A nanobody against a catalase immune-responsive domain

The target is a catalase immune-responsive domain-containing protein from leotiomyceta, possibly just one domain of it.

Target sequence: MSPQARENTCHNTAKYLNFVQFPEIQTDYLAQIYNISPDYAQGVFDRLREQKFTMEEIKAKAEDAHTWYREKKFLSSDDSN

Starting nanobody, numbered sequentially like the target: QVQLQESGGGLVQPGGSLRLSCAASGDFSSIVVMGWYRQAPGHQRELVAVKMQDPLAGYTESVKGRFTISRDNARKMVYLQMNSLKPEDTAVYYCNAARDDDDDYDDDLIEYWGQGTQVTVSS

Here is the predicted structure of the unmutated complex.
Amino acid sequence: MSPQARENTCHNTAKYLNFVQFPEIQTDYLAQIYNISPDYAQGVFDRLREQKFTMEEIKAKAEDAHTWYREKKFLSSDDSN
Amino acid sequence: QVQLQESGGGLVQPGGSLRLSCAASGDFSSIVVMGWYRQAPGHQRELVAVKMQDPLAGYTESVKGRFTISRDNARKMVYLQMNSLKPEDTAVYYCNAARDDDDDYDDDLIEYWGQGTQVTVSS
Repeated sequence: MSPQARENTCHNTAKYLNFVQFPEIQTDYLAQIYNISPDYAQGVFDRLREQKFTMEEIKAKAEDAHTWYREKKFLSSDDSN
Repeated sequence: QVQLQESGGGLVQPGGSLRLSCAASGDFSSIVVMGWYRQAPGHQRELVAVKMQDPLAGYTESVKGRFTISRDNARKMVYLQMNSLKPEDTAVYYCNAARDDDDDYDDDLIEYWGQGTQVTVSS
């Protein structure tokens, strides 16, 4: 992905999250992004109109989501791809 | 230049299910955010669920695990599957869409709203 395409992606995602406005939804979405790419999550966070939370809170929520996935997988007898 | 039409509301008992539908007409390819809001009498309109063009979706905490938003781009449809309904879910539900015009660097999107569909959950 080119530097310009990466910039456009962070800009557009932040634009859409700014439209949404609700911090509980913004943090939930950013935590999911963090588990895909911490740099992408940081880029989007930096472009929010108002940071009503911190990257530490996003990382913590991302870790909780990652732990939830691991626990769900261990409870399931079906390890489907 | 987008028009939204909701359907699927009604009266249901607690614990029941409903599926709301939102049909879009016009330039659907420019729609970047779609969502469902609800408003109960005497309350402010609140966001229920939001879906962007990627596979992720966001939900207000009170509906998480019970409601599912989905988008069918081929049919120009957005759905809200509502399970385990509670009396507190009683409200008018509105479909919302936002368009990005791509020519503008500001953070504003162009919003469109449906007319609303009533959901009533009563014991």

All structures and changes in binding described here are computed predictions, not observations.

The first design makes D104N and D107N in the binder's CDR3, and in the model they appear to leave it no better or worse at binding. Both aspartates only graze the target. N107 gains a hydrogen bond to the target's H11, while N104 has no lasting contact, so these charges seem dispensable. The starting sequence remains the parent, the best design so far.

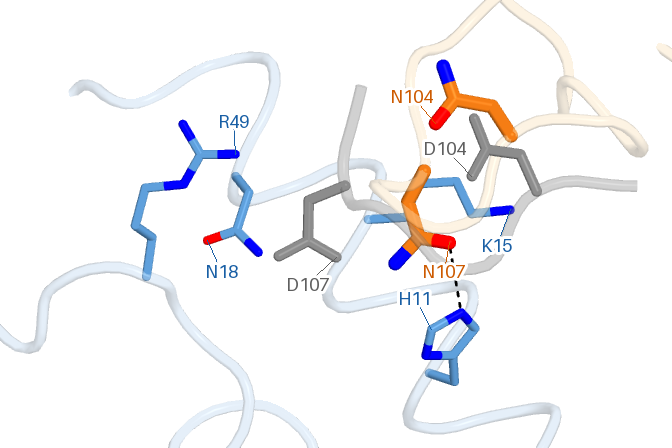
D107N and D104N near the target's H11, K15, N18 and R49, with old side chains gray, new ones orange and target residues blue. The close-ups each come from a single predicted structure, whose polar contacts are dashed; only those that persist from model to model count as bonds in the text.

With L56I and G58R in CDR2 and D100G and D107E in CDR3, the predicted outcome is a loss. In the parent, L56 lies against the target's Y29 and Q32, and D100 forms a salt bridge with its K15 and a hydrogen bond with its Y16. Glycine can supply neither side-chain bond, but the variant cannot be placed reliably, so the cause is uncertain.

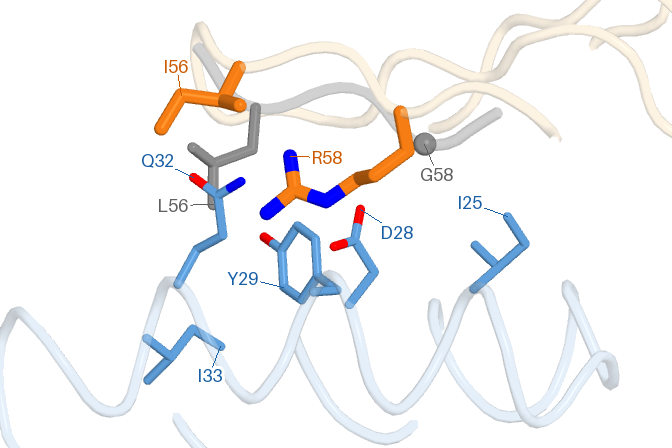
L56I and G58R beside the target's I25, D28, Y29 and Q32.

According to the model, D54N in CDR2 with N96L, D106L and D107I in CDR3 leaves binding about the same. N54 keeps the hydrogen bond to the target's Y29, which evidently needs no charge. L96 fits more closely against the target's F19, while position 106 loses its backbone bond to K15. These changes may offset each other, and the parent stays.

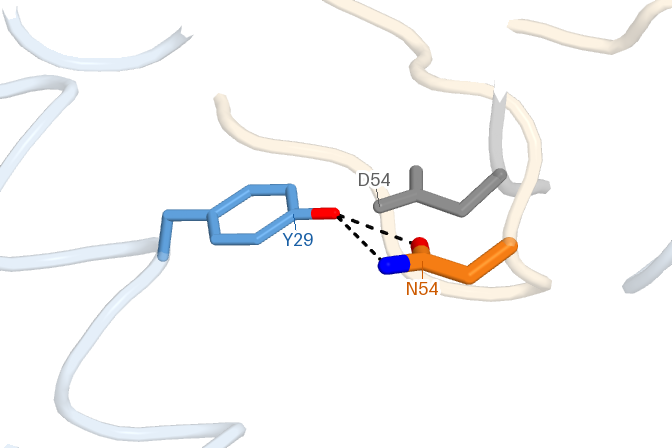
D54N beside the target's Y29.

The predicted affinity of the M52L, D100E variant rises above the parent's. In CDR2, L52 keeps methionine's contacts with the target's Y16, L17 and Y29 and adds a backbone hydrogen bond to Y29. E100 retains the bonds to the target's K15 and Y16. A less flexible hydrophobic residue and a longer acid may each fit better, though their effects cannot be separated. This becomes the parent.

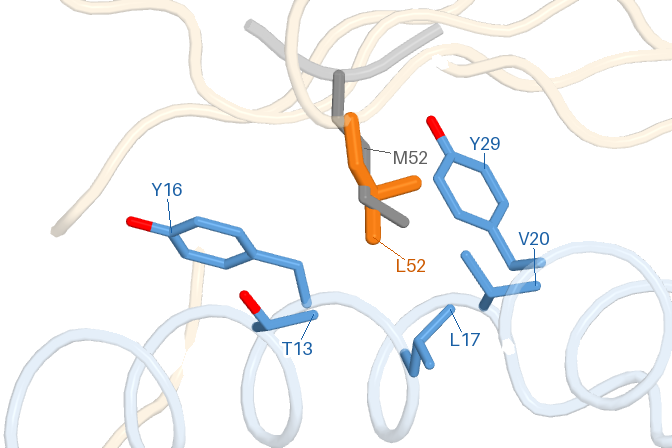
M52L among the target's Y16, L17, V20 and Y29.

After Y59F in CDR2 and N96G, D107S and L109Y in CDR3, the computed affinity is much lower, and the model finds no dependable arrangement. The parent's Y59 binds the target's D28 through its backbone, which phenylalanine could also do. L109 rests against the target's K15, Y16 and F19, where tyrosine may be too bulky, and glycine at 96 could loosen the loop's base.

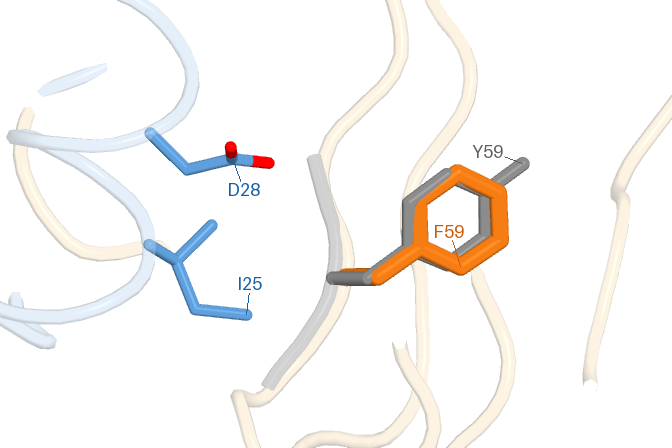
Y59F near the target's I25 and D28, with the variant laid onto the parent's pose.

Set against the parent, a design with V32I and V33F in CDR1 and D107S and E111Y in CDR3 comes out behind in predicted affinity. The parent's V32 meets the target's Y16, V33 meets Y16 and F19, and E111 meets F19. Enlarging all of them could crowd these rings, although the variant's placement is too uncertain to confirm it.

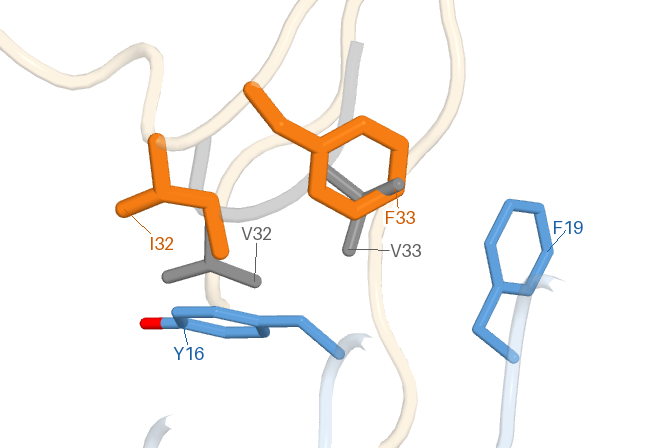
V33F and V32I beside the target's Y16 and F19.

In the model, V32I with the CDR2 edits V50P, Q53R and Y59L appears to leave the binder far worse at binding, with no settled position. The parent's V50 touches the target's V20 and Y29, and Q53 hydrogen-bonds to its T13. Proline removes a backbone hydrogen-bond donor and may distort the strand leading into CDR2, but no single edit can be blamed.

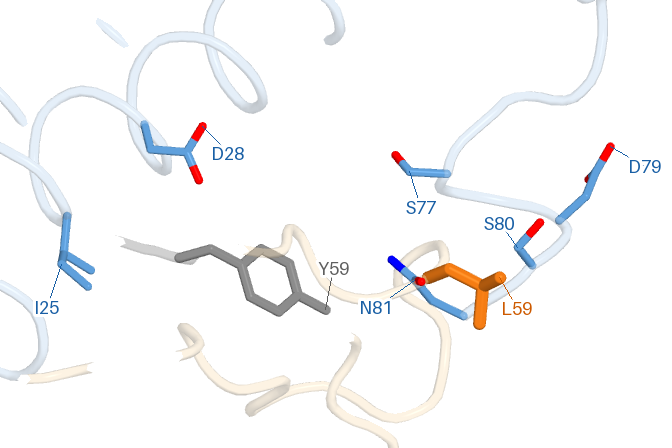
Y59L near the target's I25 and D28, with the variant laid onto the parent's pose.

The computed outcome of K51W in CDR2 and N96M in CDR3 is essentially no change. K51 only brushes the target's Y29, and tryptophan finds no stable partner. M96 settles against the target's F19, as leucine did, again without a net gain. The parent is kept.

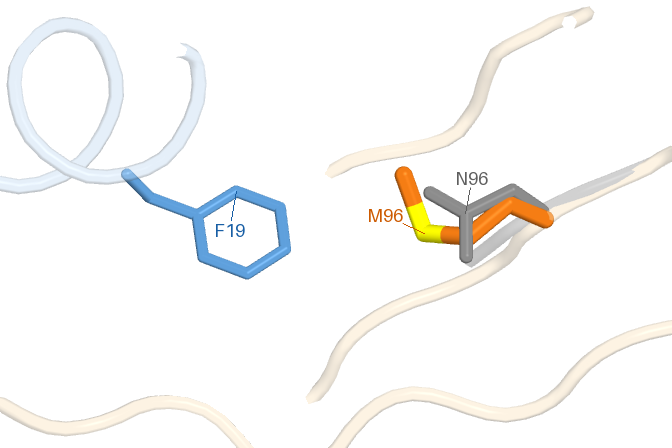
N96M beside the target's F19.

According to the model, K51Y with L109M also leaves binding about level. Y51 makes no sustained contact. M109 holds the target's Y16 and F19 but lets go of K15, which the binder's E100 now lies against. A flexible hydrophobic chain seems an adequate substitute for leucine, and neither edit is carried forward.

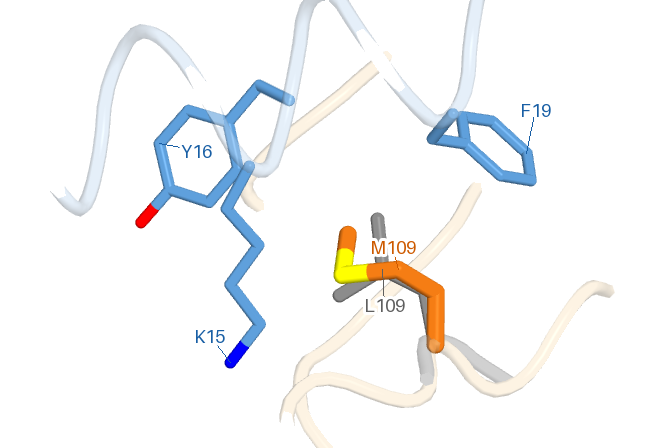
L109M beside the target's K15, Y16 and F19.

A design combining K51M, L56W and Y59F in CDR2 with D106S in CDR3 is predicted to exceed the parent in affinity. L56 touched the target's Y29, Q32 and I36; tryptophan spreads across I25, D28, Y29 and Q32. The binder shifts, bringing its Q53 against the target's Y16 and giving up backbone bonds to E24, D28, Y29 and Q32. Since M51, F59 and S106 make little contact, the broad ring is the likeliest source of the gain. This is the new parent.

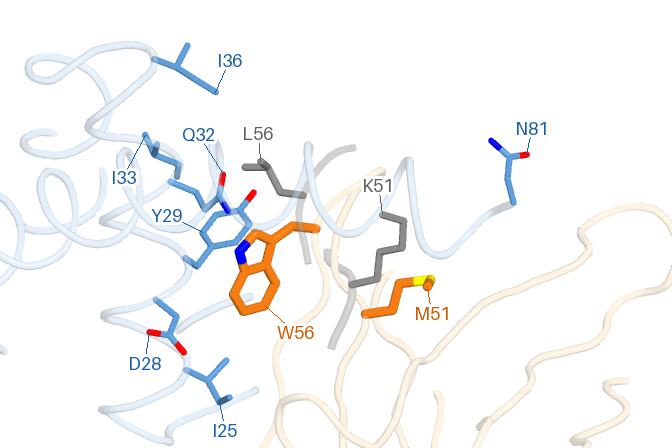
L56W and K51M, with the target's I25, D28, Y29, Q32 and I36.

After the reversions M51K, L52M and W56L, together with E100P, the predicted affinity is lower. M52 and L56 recover earlier contacts around the target's Y29, but position 56 no longer covers I25 and D28. Proline at 100 abandons the bonds to the target's K15 and Y16, and the framework's Y37 leaves the target's F22. Losing the ring, the acid or both could explain the decline.

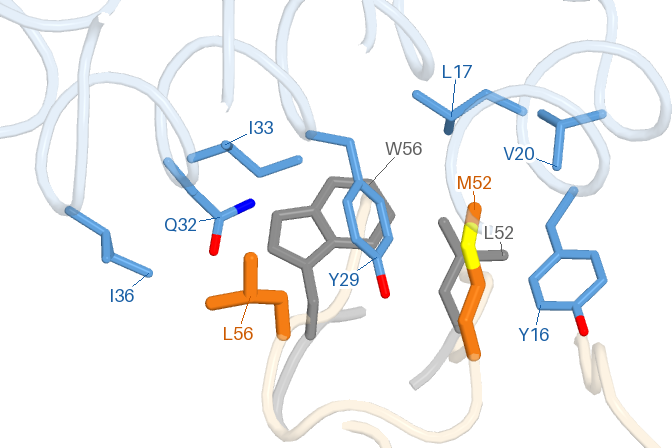
W56L and L52M near the target's Y16, L17, Y29, Q32 and I36.

The variant with Q53P in CDR2 and D108E in CDR3 comes out ahead in computed affinity and becomes the parent. P53 rests on the target's Y16, as glutamine did, and position 108 has no lasting contact before or after. The binder moves, but the contacts do not explain the gain. Proline may stiffen the loop in a useful shape.

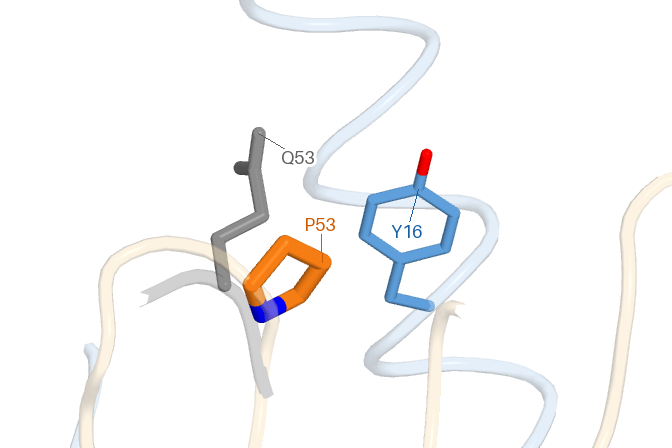
Q53P beside the target's Y16, with the old binder laid onto the new pose.

In the model, P53M and W56L with the CDR3 edits I110V and E111Q appear to weaken binding greatly. M53 loses proline's contact with the target's Y16, and L56 no longer reaches I25 or D28. As the binder shifts, its D54 releases the target's Y29 and its Y37 releases F22. New contacts from the binder's V50 and L52 apparently cannot compensate.

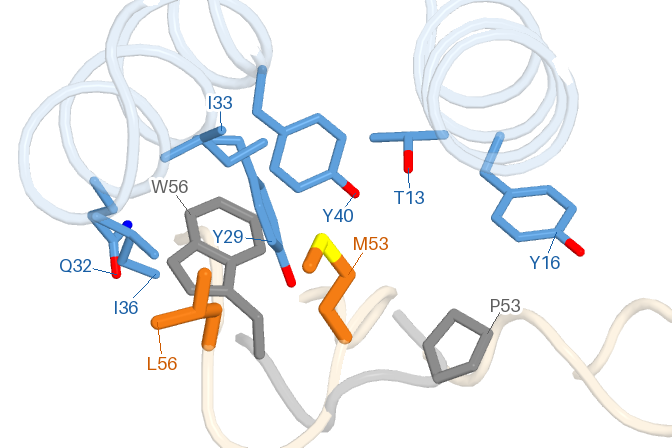
W56L and P53M near the target's T13, Y16, Y29 and Q32.

For V33F with the CDR2 edits P55F, W56M and F59V, the predicted outcome is a large loss, and no trustworthy complex emerges. Methionine lacks the flat face that W56 lays over the target's I25, D28 and Y29. Phenylalanine at 33, present in a second weaker design, may be too large for the space beside the target's Y16 and F19.

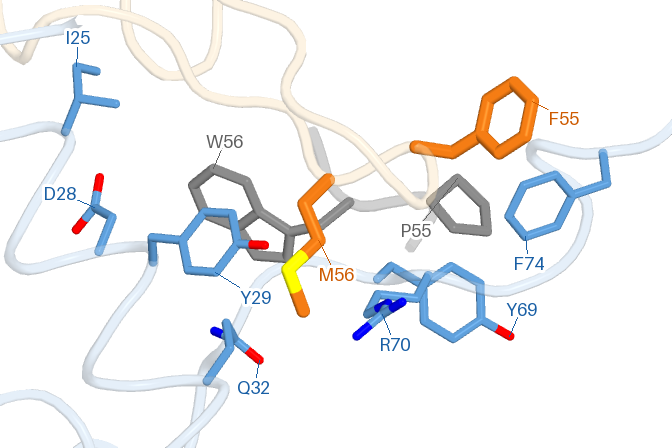
W56M and P55F, with the target's I25, D28, Y29 and Q32.

According to the model, V33I, P53M, W56L and E111Q sharply decrease binding. I33, M53 and Q111 keep their predecessors' contacts with the target's Y16 or F19, but L56 holds only Y29. The binder again loses the hydrogen bond from D54 to the target's Y29 and the contact from Y37 to its F22. Every design that removes the tryptophan fares worse, though other edits always accompany its removal.

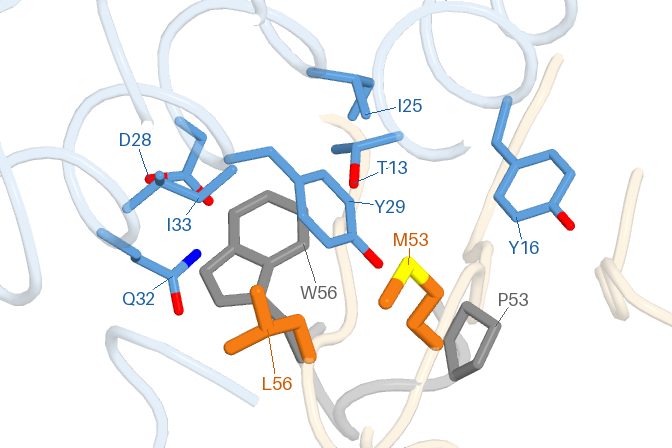
W56L and P53M near the target's Y16, I25, D28, Y29 and Q32.

The predicted affinity of the V33L, L52R, A57P, E111D variant sinks far below the parent's, and its placement is unreliable. L52 lies against the target's Y29, in a largely hydrophobic patch where arginine's charge would be hard to accommodate. Proline at 57 could also bend CDR2, and the edits at 33 and 111 alter neighbors of the target's F19.

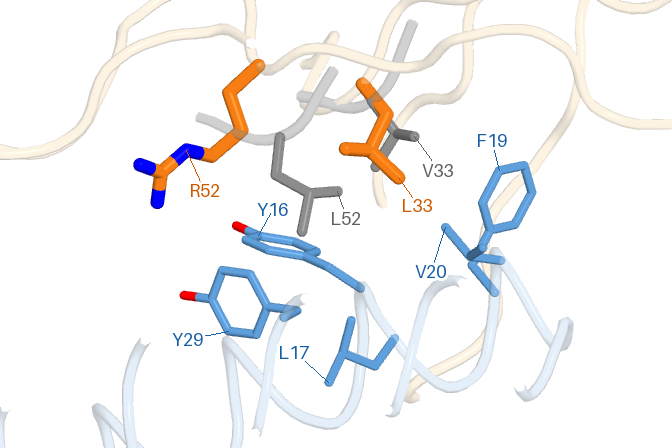
L52R and V33L near the target's Y16, L17, F19 and Y29, with the variant laid onto the parent's pose.

After L52T and S106T, the computed affinity is much lower. T52 still touches the target's Y29, but the binder shifts, its D54 losing Y29 and its L109 losing the target's Y16. Position 106 gives up only a faint contact with K15 and has tolerated other changes, so the smaller, more polar residue at 52 is the likelier cause.

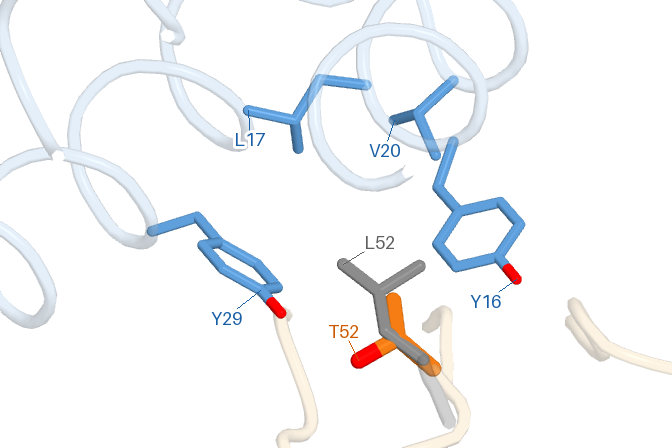
L52T among the target's Y16, L17, V20 and Y29.

The N96D, E111Q variant comes out about even in predicted affinity, and the parent stays. D96 skims the target's F19 and Q111 lies against it, as their predecessors do, although the binder's L109 slips off the target's Y16. E111Q thus seems tolerable, which points toward P53M and W56L in the earlier large losses that included it.

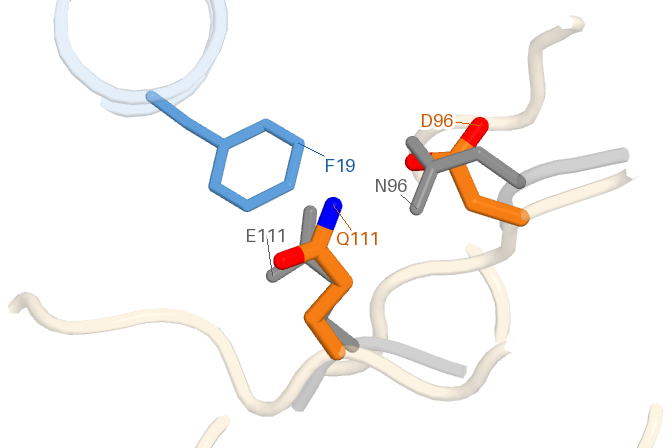
E111Q and N96D beside the target's F19.

In the model, V33I and M34V in CDR1 with I110V and E111Q in CDR3 appear to leave the binder better at binding. I33 keeps the target's Y16 and F19, Q111 keeps F19, and V34 and V110 make no lasting contact. The binder shifts, but the contacts offer no clear explanation. Isoleucine may fill the space by the rings more snugly, or V34, the only edit not seen before, may reshape the loop's support. All four edits are kept.

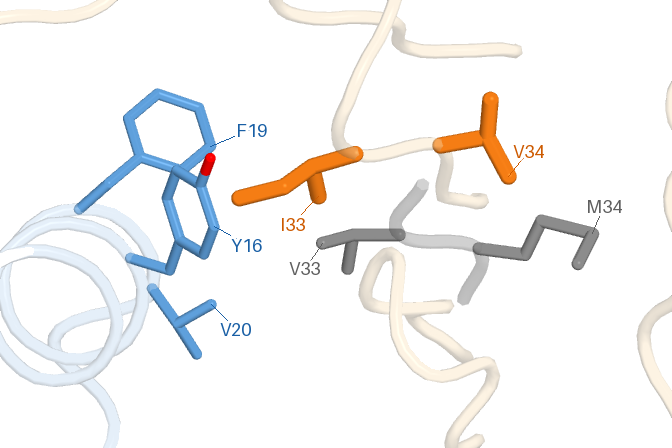
V33I and M34V near the target's Y16, F19 and V20.

This last design is the best overall. It is predicted to bind far better than the starting nanobody, with moderate confidence in its interface.

Final sequence: QVQLQESGGGLVQPGGSLRLSCAASGDFSSIVIVGWYRQAPGHQRELVAVMLPDPWAGFTESVKGRFTISRDNARKMVYLQMNSLKPEDTAVYYCNAAREDDDDYSDELVQYWGQGTQVTVSS

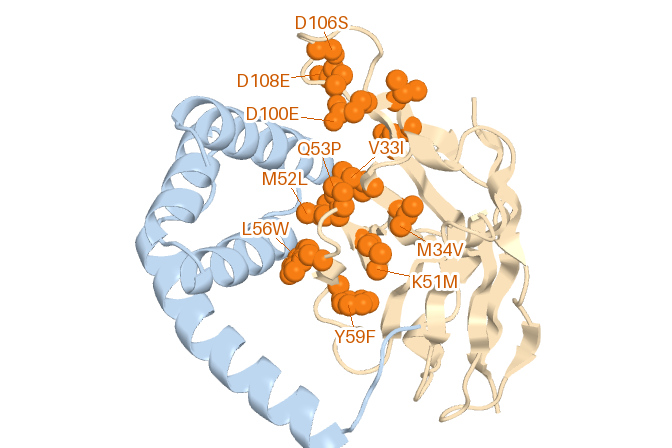
The final complex, with the target pale blue, the binder pale orange and side chains that differ from the start as orange spheres.

The predictions favor a binder that covers the target's exposed aromatic residues and pairs with the charges beside them. Around the target's Y16 and F19, they favor compact nonpolar side chains: valine at binder position 32, valine or isoleucine at 33, proline at 53, alanine at 98 and leucine or methionine at 109. Position 111 accepts glutamate or glutamine. Around the target's Y29, they favor leucine at 52, a hydrogen-bonding residue at 54 and tryptophan at 56, whose ring also spans I25 and D28. An acid at 100 suits the target's K15 and Y16. In the unedited framework, Y37 and L47 cover the target's F22, T60 bonds to its E24 and K64 pairs with its D28.

The predictions argue against shrinking the residue at 56, making 52 polar or charged, removing the acid at 100 and placing an aromatic ring at 33 or 109, although each lesson comes from combined edits. Larger hydrophobic residues at 51 and 96, or the removal of peripheral CDR3 charges, bring no clear predicted benefit.